# A nanobody against a bacterial winged helix regulator

The target was a bacterial winged helix family transcriptional regulator, possibly a single domain of it: MKKIGIVIREIFPGLEIHLKEQTVYKDGIQIPFSHYEFFTLYYVAKHPGWVFTKKQIYEAVWKQPAENCEAVVTNTISHIRKKLDQENPKDGYIKTVVNSGYKFEA

The starting nanobody, numbered sequentially along its chain: EVQLVESGGGLVQAGGSLRLSCAASGSISNVHLAGWYRQAPGKQRVVVASILSSGTAAYSNSVKGRFTISRDNAKNTVYLQMNSLKPEDTAVYYCWLIFEDYSEYWGQGTQVTVSS

The predicted pose of the binder on its target:
């Protein structure tokens, strides 16, 4: 059997996402994330440049079929943006793609 | 601890097909997210396909319509069917699994080489 990796970190300019510990570091400073904030960020960051709909994000993170999920996902993204990109929340790591959803660009 | 064994890579002419397999040493019924990434020499790794426990799949734009990810919980295996292969698909392909307890595992990789 082949060797496997157990601990994975997603590392981008100014941002580190540690899956096992569920911790986020911005410019070397740990920023507290709630469960849904962490996994929303992790999911989109695992797929840089991919556009995900609010429905897709909800299903991936809440692990159930998406119905009436827009406000929940929008609020979660807003909280992430405020934590990571205080000066320019909508021009930071998570970009809105009008009429389509969100994408992660580091 | 789970071990992953990748297979199905090789040399193929452009326009050909390959099916990659990622066999897990244990049950994958509680795998939340599985996927494949690839890394060509000197390039950054990129995710090309992922699949949720629900069966919902997502693909990078570069492979949409040509690649299909699937999972078979009875065989504890994740697959990547790669059709209409192009030389730019040449890379080492790695599978990865994320379990419900947030542990993540990676395979050793399998080489895919697409000749023109």
């Amino acid at each position: 059997m082949k060797k496997i990796g157990i601990v994975i970190r997603e590392i981008f300019p100014g941002l580190e996402i540690h899956l096992k510990e569920q911790t986020v570091y911005k410019d070397g400073i740990q920023i507290p994330f709630s469960h849904y904030e962490f996994f929303t960020l992790y999911y989109v960051a695992k797929h840089p440049g991919w556009v995900f709909t609010k429905k897709q994000i909800y299903e991936a993170v809440w692990k159930q079929p998406a119905e009436n999920c827009e406000a929940v996902v929008t609020n979660t993204i807003s909280h992430i943006r405020k934590k990571l990109d205080q000066e320019n929340p909508k021009d930071g790591y998570i970009k809105t793609v009008v009429n389509s959803g969100y994408k992660f660009e580091a | 601890e789970v071990q992953l064994v990748e297979s199905g890579g090789g040399l193929v002419q452009a326009g050909g097909s390959l099916r990659l397999s990622c066999a897990a040493s244990g049950s994958i019924s509680n795998v939340h997210l599985a996927g494949w990434y690839r890394q060509a020499p000197g390039k950054q790794r990129v995710v090309v396909a992922s699949i949720l426990s629900s069966g919902t799949a997502a693909y990078s734009n570069s492979v949409k319509g040509r690649f299909t990810i699937s999972r078979d919980n009875a065989k504890n295996t994740v697959y990547l069917q790669m059709n209409s292969l192009k030389p730019e698909d040449t890379a080492v392909y790695y599978c990865w699994l994320i379990f419900e307890d947030y542990s993540e595992y990676w395979g050793q990789g399998t080489q895919v080489t697409v000749s023109s």

Every structure here is a computed model of target and binder, and every binding outcome is a prediction rather than a measurement.

## 1. L52I

For our first candidate, L52I, the interface was predicted to bind about the same. Leu52, in the binder's CDR2, had rested against the target's Ala60. Isoleucine kept that contact and also reached neighboring Glu59. Either aliphatic shape apparently suited this helix surface, and the starting design remained the running best.

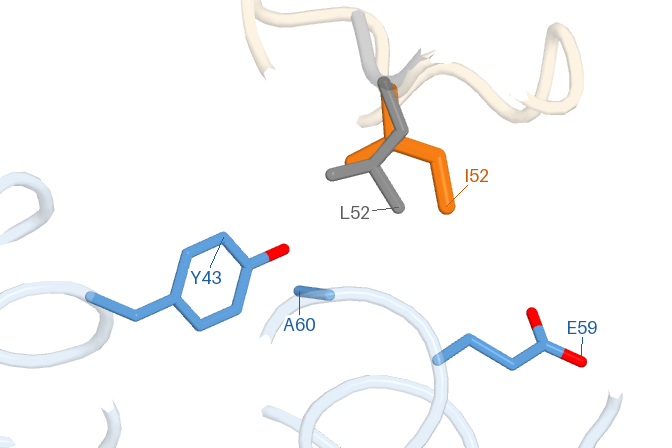
L52I near target Tyr43, Glu59 and Ala60, with the old side chain gray, the new one orange and target residues blue. Throughout, dashed lines are the polar contacts of just the one model drawn; the text follows the consensus of the predictions, so the two can differ.

## 2. L52Y/W96E

Benchmarked against the running best, L52Y/W96E ranked lower for predicted binding. Besides Leu52 on target Ala60, it replaced CDR3's Trp96, which had lain against target Lys46. Glutamate might pair with lysine, but it offers far less nonpolar surface. The complex could not be modeled confidently, so neither substitution could be singled out, and both were dropped.

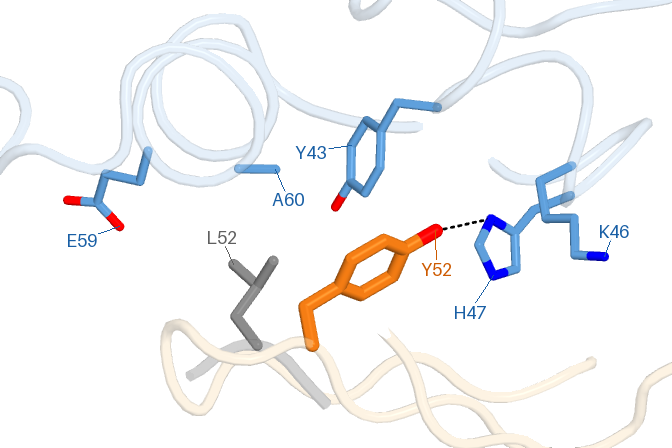
L52Y near target Tyr43, Glu59 and Ala60.

## 3. L52Y/A58L

With L52Y/A58L, recognition of the target was expected to deteriorate. The binder's Ala58, also in CDR2, had touched Trp50 in a target loop, and no reliable pose showed where either new side chain went. Tyr52 had now appeared in two lower-ranked candidates, hinting that its ring fitted poorly by target Ala60, though it was never tested alone.

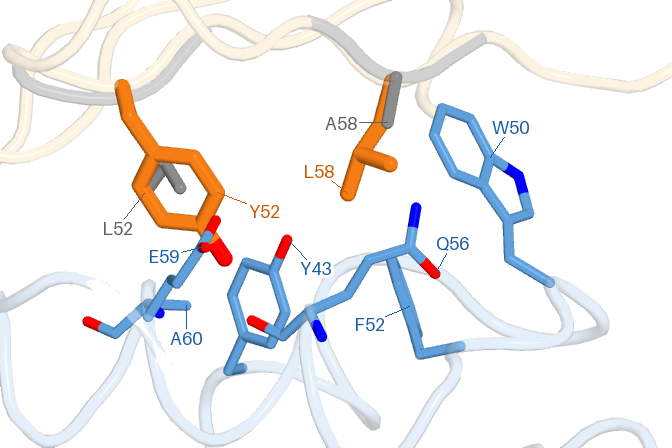
L52Y/A58L laid onto the earlier design's pose, near target Trp50, Phe52 and Ala60.

## 4. E104L

In the E104L variant, the modeled interaction was weakened. Glu104 in CDR3 had formed a salt bridge with target Lys46 and leaned on target Ile8. Leucine can offer packing but cannot pair with a charge. The new pose was uncertain, but losing that bridge was a plausible cost, and glutamate stayed.

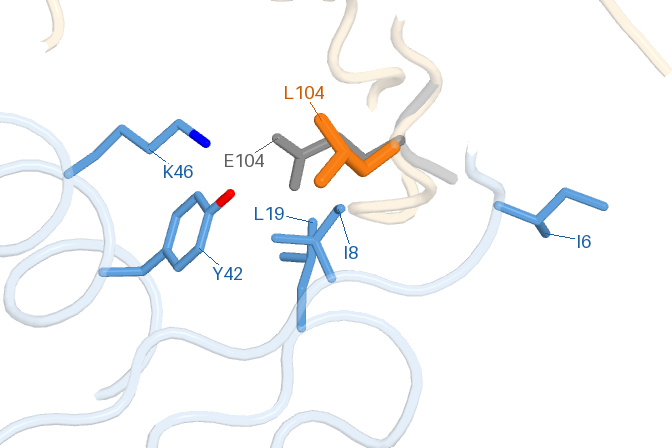
E104L laid onto the earlier design's pose, near target Ile8 and Lys46.

## 5. S50R/T56R

Predicted binding for S50R/T56R came out far worse than for the running best. In CDR2, Ser50 had hydrogen-bonded to target His47, while Thr56 only grazed target Glu59. No dependable complex emerged. A long, charged arginine may have crowded the serine's spot, though the two substitutions were not separated, and neither was kept.

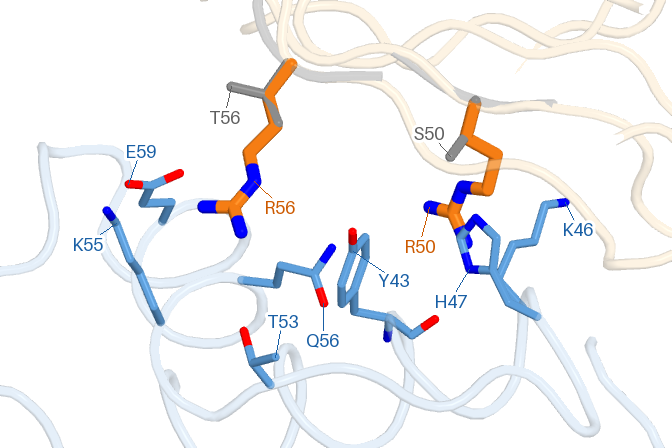
S50R/T56R laid onto the earlier design's pose, near target His47 and Glu59.

## 6. L33S/W96Q

For L33S/W96Q, the interface was predicted to bind worse. CDR1's Leu33 had packed against target Tyr43, and the binder's Trp96 against target Lys46. Both gave way to smaller, polar residues, which probably stripped away useful nonpolar surface. The model could not place this binder with confidence, and we still held the starting design.

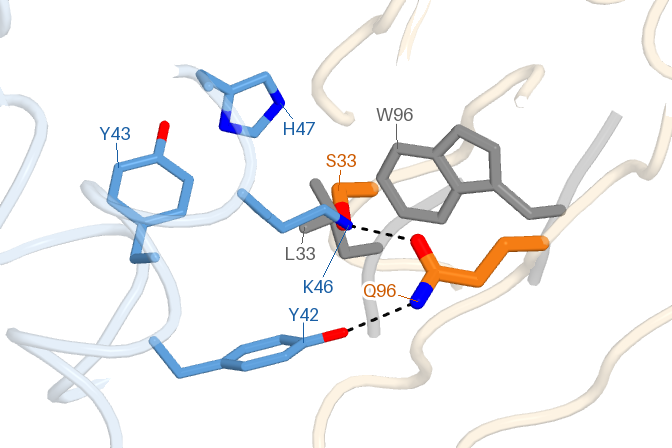
L33S/W96Q near target Tyr43, Lys46 and His47.

## 7. A58L/D101G

Set beside the running best, A58L/D101G ranked about equally for predicted binding. Leu58 kept alanine's contact with target Trp50 and extended to target Phe52. Position 101 in CDR3 made no steady contact as either residue, but the binder's Glu100 lost its salt bridge to target Lys63. Gain and loss may have canceled, and the pair was not kept.

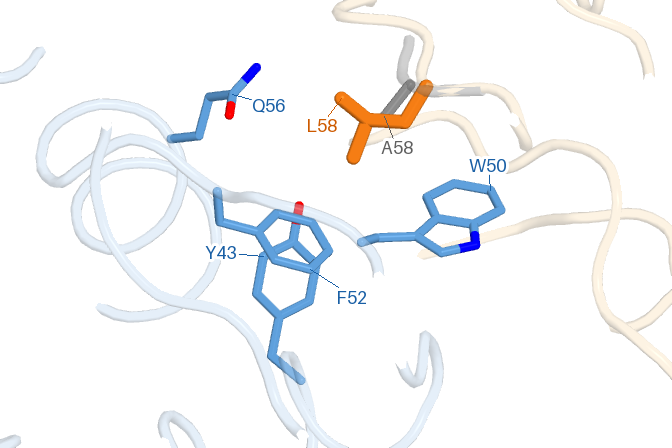
A58L near target Trp50 and Phe52.

## 8. E100D/Y102W

With E100D/Y102W, recognition was expected to improve. In CDR3, Glu100's salt bridge to target Lys63 gave way to a backbone hydrogen bond between Asp100 and that lysine. Tyr102 had touched target Leu19 and Phe39, whereas tryptophan left Leu19 and spread over Phe39, Val61 and Lys63. The broader ring plausibly covered this patch better, although the credit belonged to the pair. This became the running best.

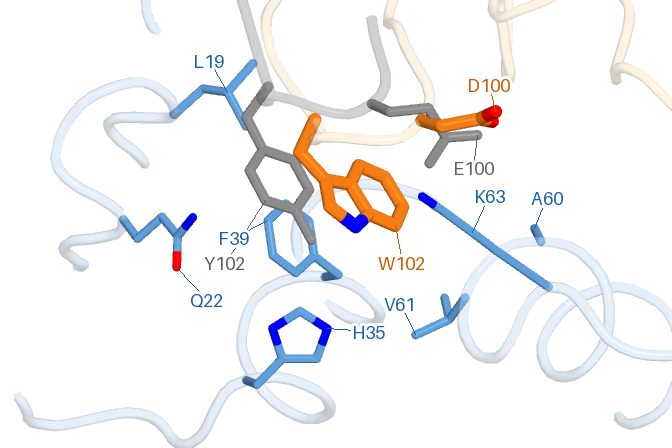
E100D/Y102W near target Leu19, Phe39, Val61 and Lys63.

## 9. D100Q/W102Y

In D100Q/W102Y, the predicted interaction was weakened. Gln100 kept the backbone hydrogen bond to target Lys63 and added further hydrogen bonding and packing there. Tyr102, however, returned to target Leu19 and Phe39, giving up Val61 and Lys63. The richer contacts at 100 did not rescue the pair, suggesting that the tryptophan mattered more. Asp100 and Trp102 stayed.

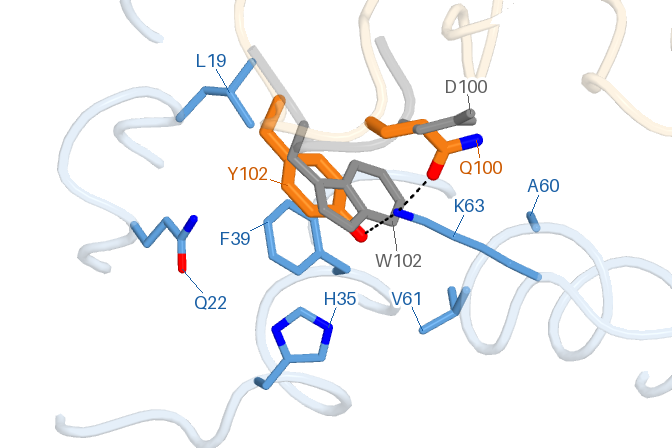
D100Q/W102Y near target Leu19, Phe39, Val61 and Lys63.

## 10. L33T

Computed binding for L33T was far worse than for the running best. This time the binder's Leu33 was changed alone, and the pose became unreliable. Threonine is shorter and more polar, so it presumably could not replace leucine against the ring of target Tyr43. We kept leucine.

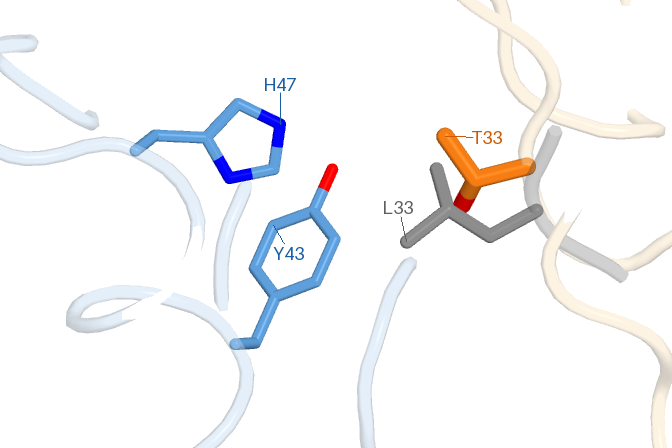
L33T near target Tyr43 and His47.

## 11. A58F

For A58F, the interface was predicted to bind essentially no differently. Phe58 met target Trp50, as alanine had, and also Gln56. Elsewhere, binder Tyr37 gained a hydrogen bond to the backbone of target Lys46, and binder Trp96 reached target His47. Against that, binder Trp106 left target Ile8, and binder Glu104 approached the like-charged target Glu10. These shifts may have balanced out, and the running best stood.

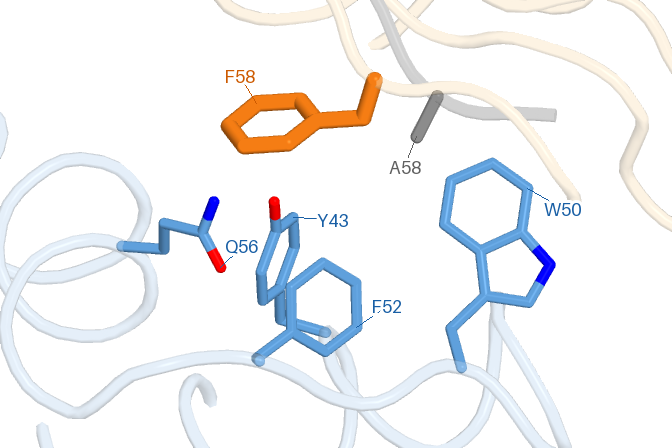
A58F near target Trp50, Phe52 and Gln56.

## 12. A58M

Compared with the running best, A58M ranked higher for predicted binding and took its place. Methionine reached past alanine's contact with target Trp50 to Phe52, while binder Trp106 lost touch with target Ile8. Remember that leucine had reached the same rings, alongside D101G, without a gain. Methionine's flexible chain may have fitted them better, but the contacts alone did not settle it.

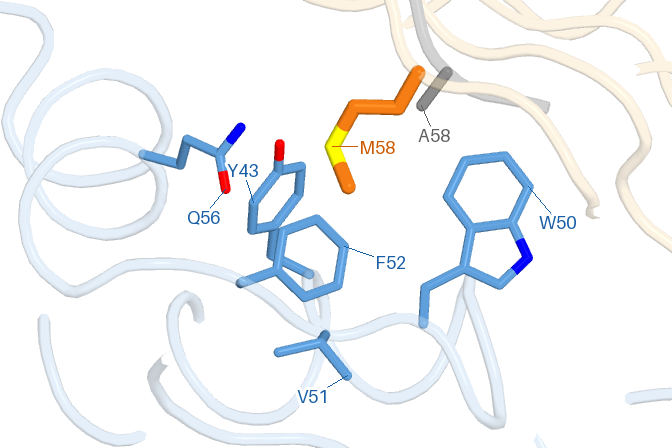
A58M near target Trp50 and Phe52.

## 13. L33F/I98L

With L33F/I98L, recognition was expected to deteriorate. Phe33 kept leucine's contact with target Tyr43 and added His47, and binder Trp102 picked up target His35. In CDR3, Ile98 had sat against target Tyr42, while Leu98 only brushed it and Leu19. Either a bulky ring at 33 or the changed shape at 98 could have been responsible, and both were set aside.

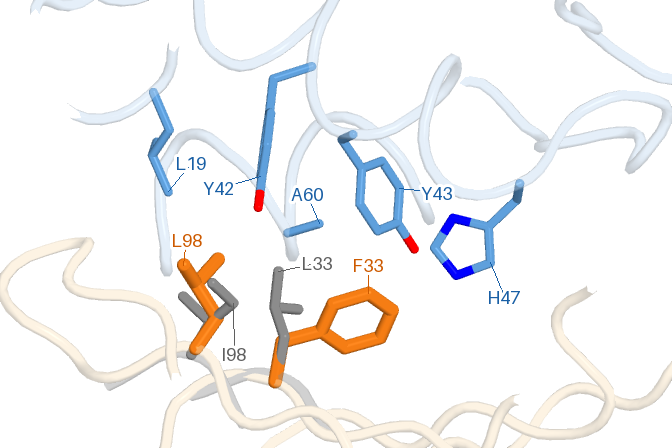
L33F/I98L near target Leu19, Tyr42, Tyr43 and His47.

## 14. W102R

In W102R, the modeled interaction was greatly weakened. Arginine still touched target Phe39, but lost tryptophan's packing on Val61 and Lys63 and brought a positive charge close to that lysine. Binder Asp100 gained a salt bridge to Lys63, while binder Glu104 slipped off target Leu19. Lost packing and repulsion probably outweighed the new bridge, so Trp102 remained.

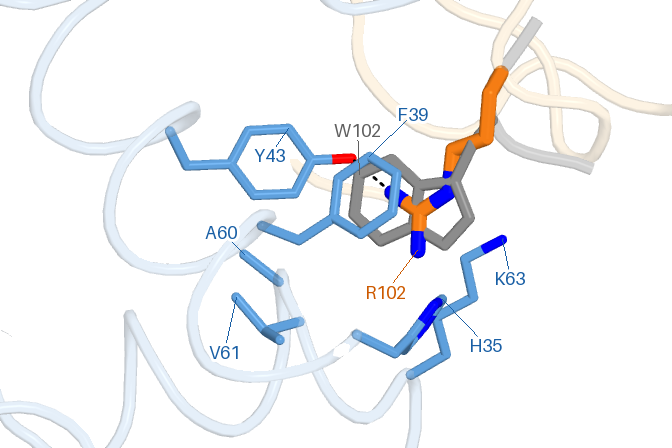
W102R near target Phe39, Val61 and Lys63.

## 15. S50T/Y59R

Predicted binding for S50T/Y59R fell far below that of the running best. Ser50 had hydrogen-bonded to target His47 and nestled against both it and Trp50, but threonine retained only Trp50. Binder position 59, in CDR2, merely skimmed Trp50 as either residue. Elsewhere, binder Leu52 reached target Glu59, while binder Ser60 and Glu104 lost target Trp50 and Leu19, respectively. Threonine's extra methyl may have disturbed a snug site, though Arg59 could have contributed. Neither was kept.

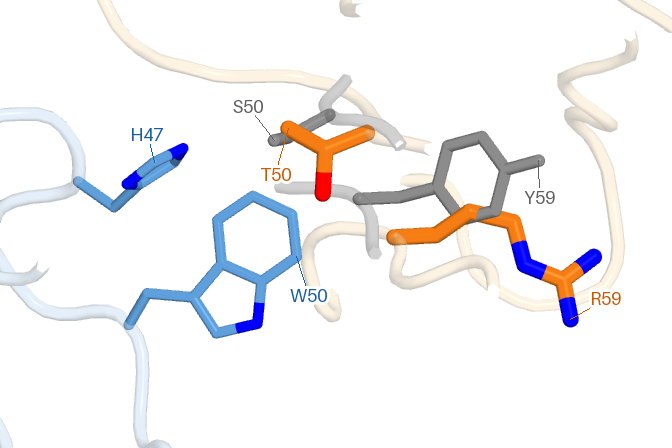
S50T/Y59R near target His47 and Trp50.

## 16. S54R/I98V

For S54R/I98V, the interface was predicted to bind far better. CDR2's Ser54 had hardly reached target Glu59, whereas arginine lay against Pro65 in a target loop, with no salt bridge seen. The binder's Val98 made only glancing contact with target Tyr42, where isoleucine had packed, and binder Trp102 now reached that ring. The smaller valine may have made room for the tryptophan, but neither substitution was tested alone. Both were carried forward.

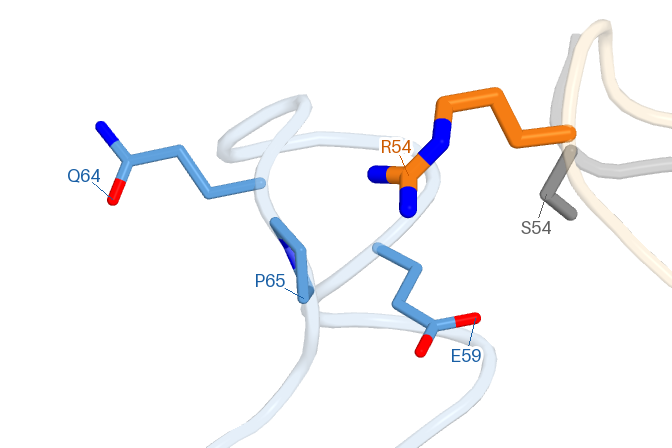
S54R near target Glu59, Gln64 and Pro65.

## What this target wants from a binder

That last candidate was the best overall, carrying S54R/A58M/I98V/E100D/Y102W. Its modeled interface was confident, and its predicted binding was far better than at the start.

The final sequence: EVQLVESGGGLVQAGGSLRLSCAASGSISNVHLAGWYRQAPGKQRVVVASILSRGTAMYSNSVKGRFTISRDNAKNTVYLQMNSLKPEDTAVYYCWLVFDDWSEYWGQGTQVTVSS

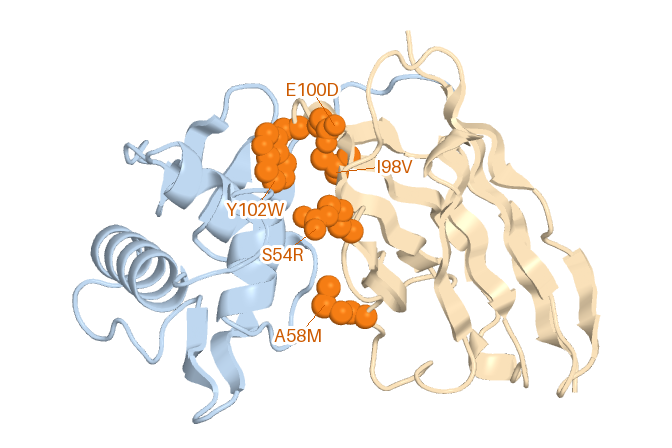
The whole final complex, with the target pale blue, the binder pale orange and side chains that differ from the start as orange spheres.

So what did the predictions favor? Above all, they favored well-fitted nonpolar side chains on the target's aromatic surface. That meant binder Trp102 across Phe39, Tyr42, Val61 and Lys63, Leu33 on Tyr43, and Met58 on Trp50 and Phe52. Binder Trp96 stayed against target Lys46 and His47, and either leucine or isoleucine served at 52, beside target Ala60.

They also favored keeping the binder's polar anchors: a small Ser50 bonded to target His47, and an acidic Glu104 paired with target Lys46. Asp100, Arg54 and Val98 belonged to favored pairs, so their individual worth remained open.

The clearest things to avoid were threonine at 33, arginine at 102 near target Lys63, and leucine in place of Glu104. Larger residues at 50, tyrosine at 52 and polar residues at 96 also fared poorly, though only in combinations. Added contacts alone did not reliably raise predicted binding, and shape and charge appeared to matter more.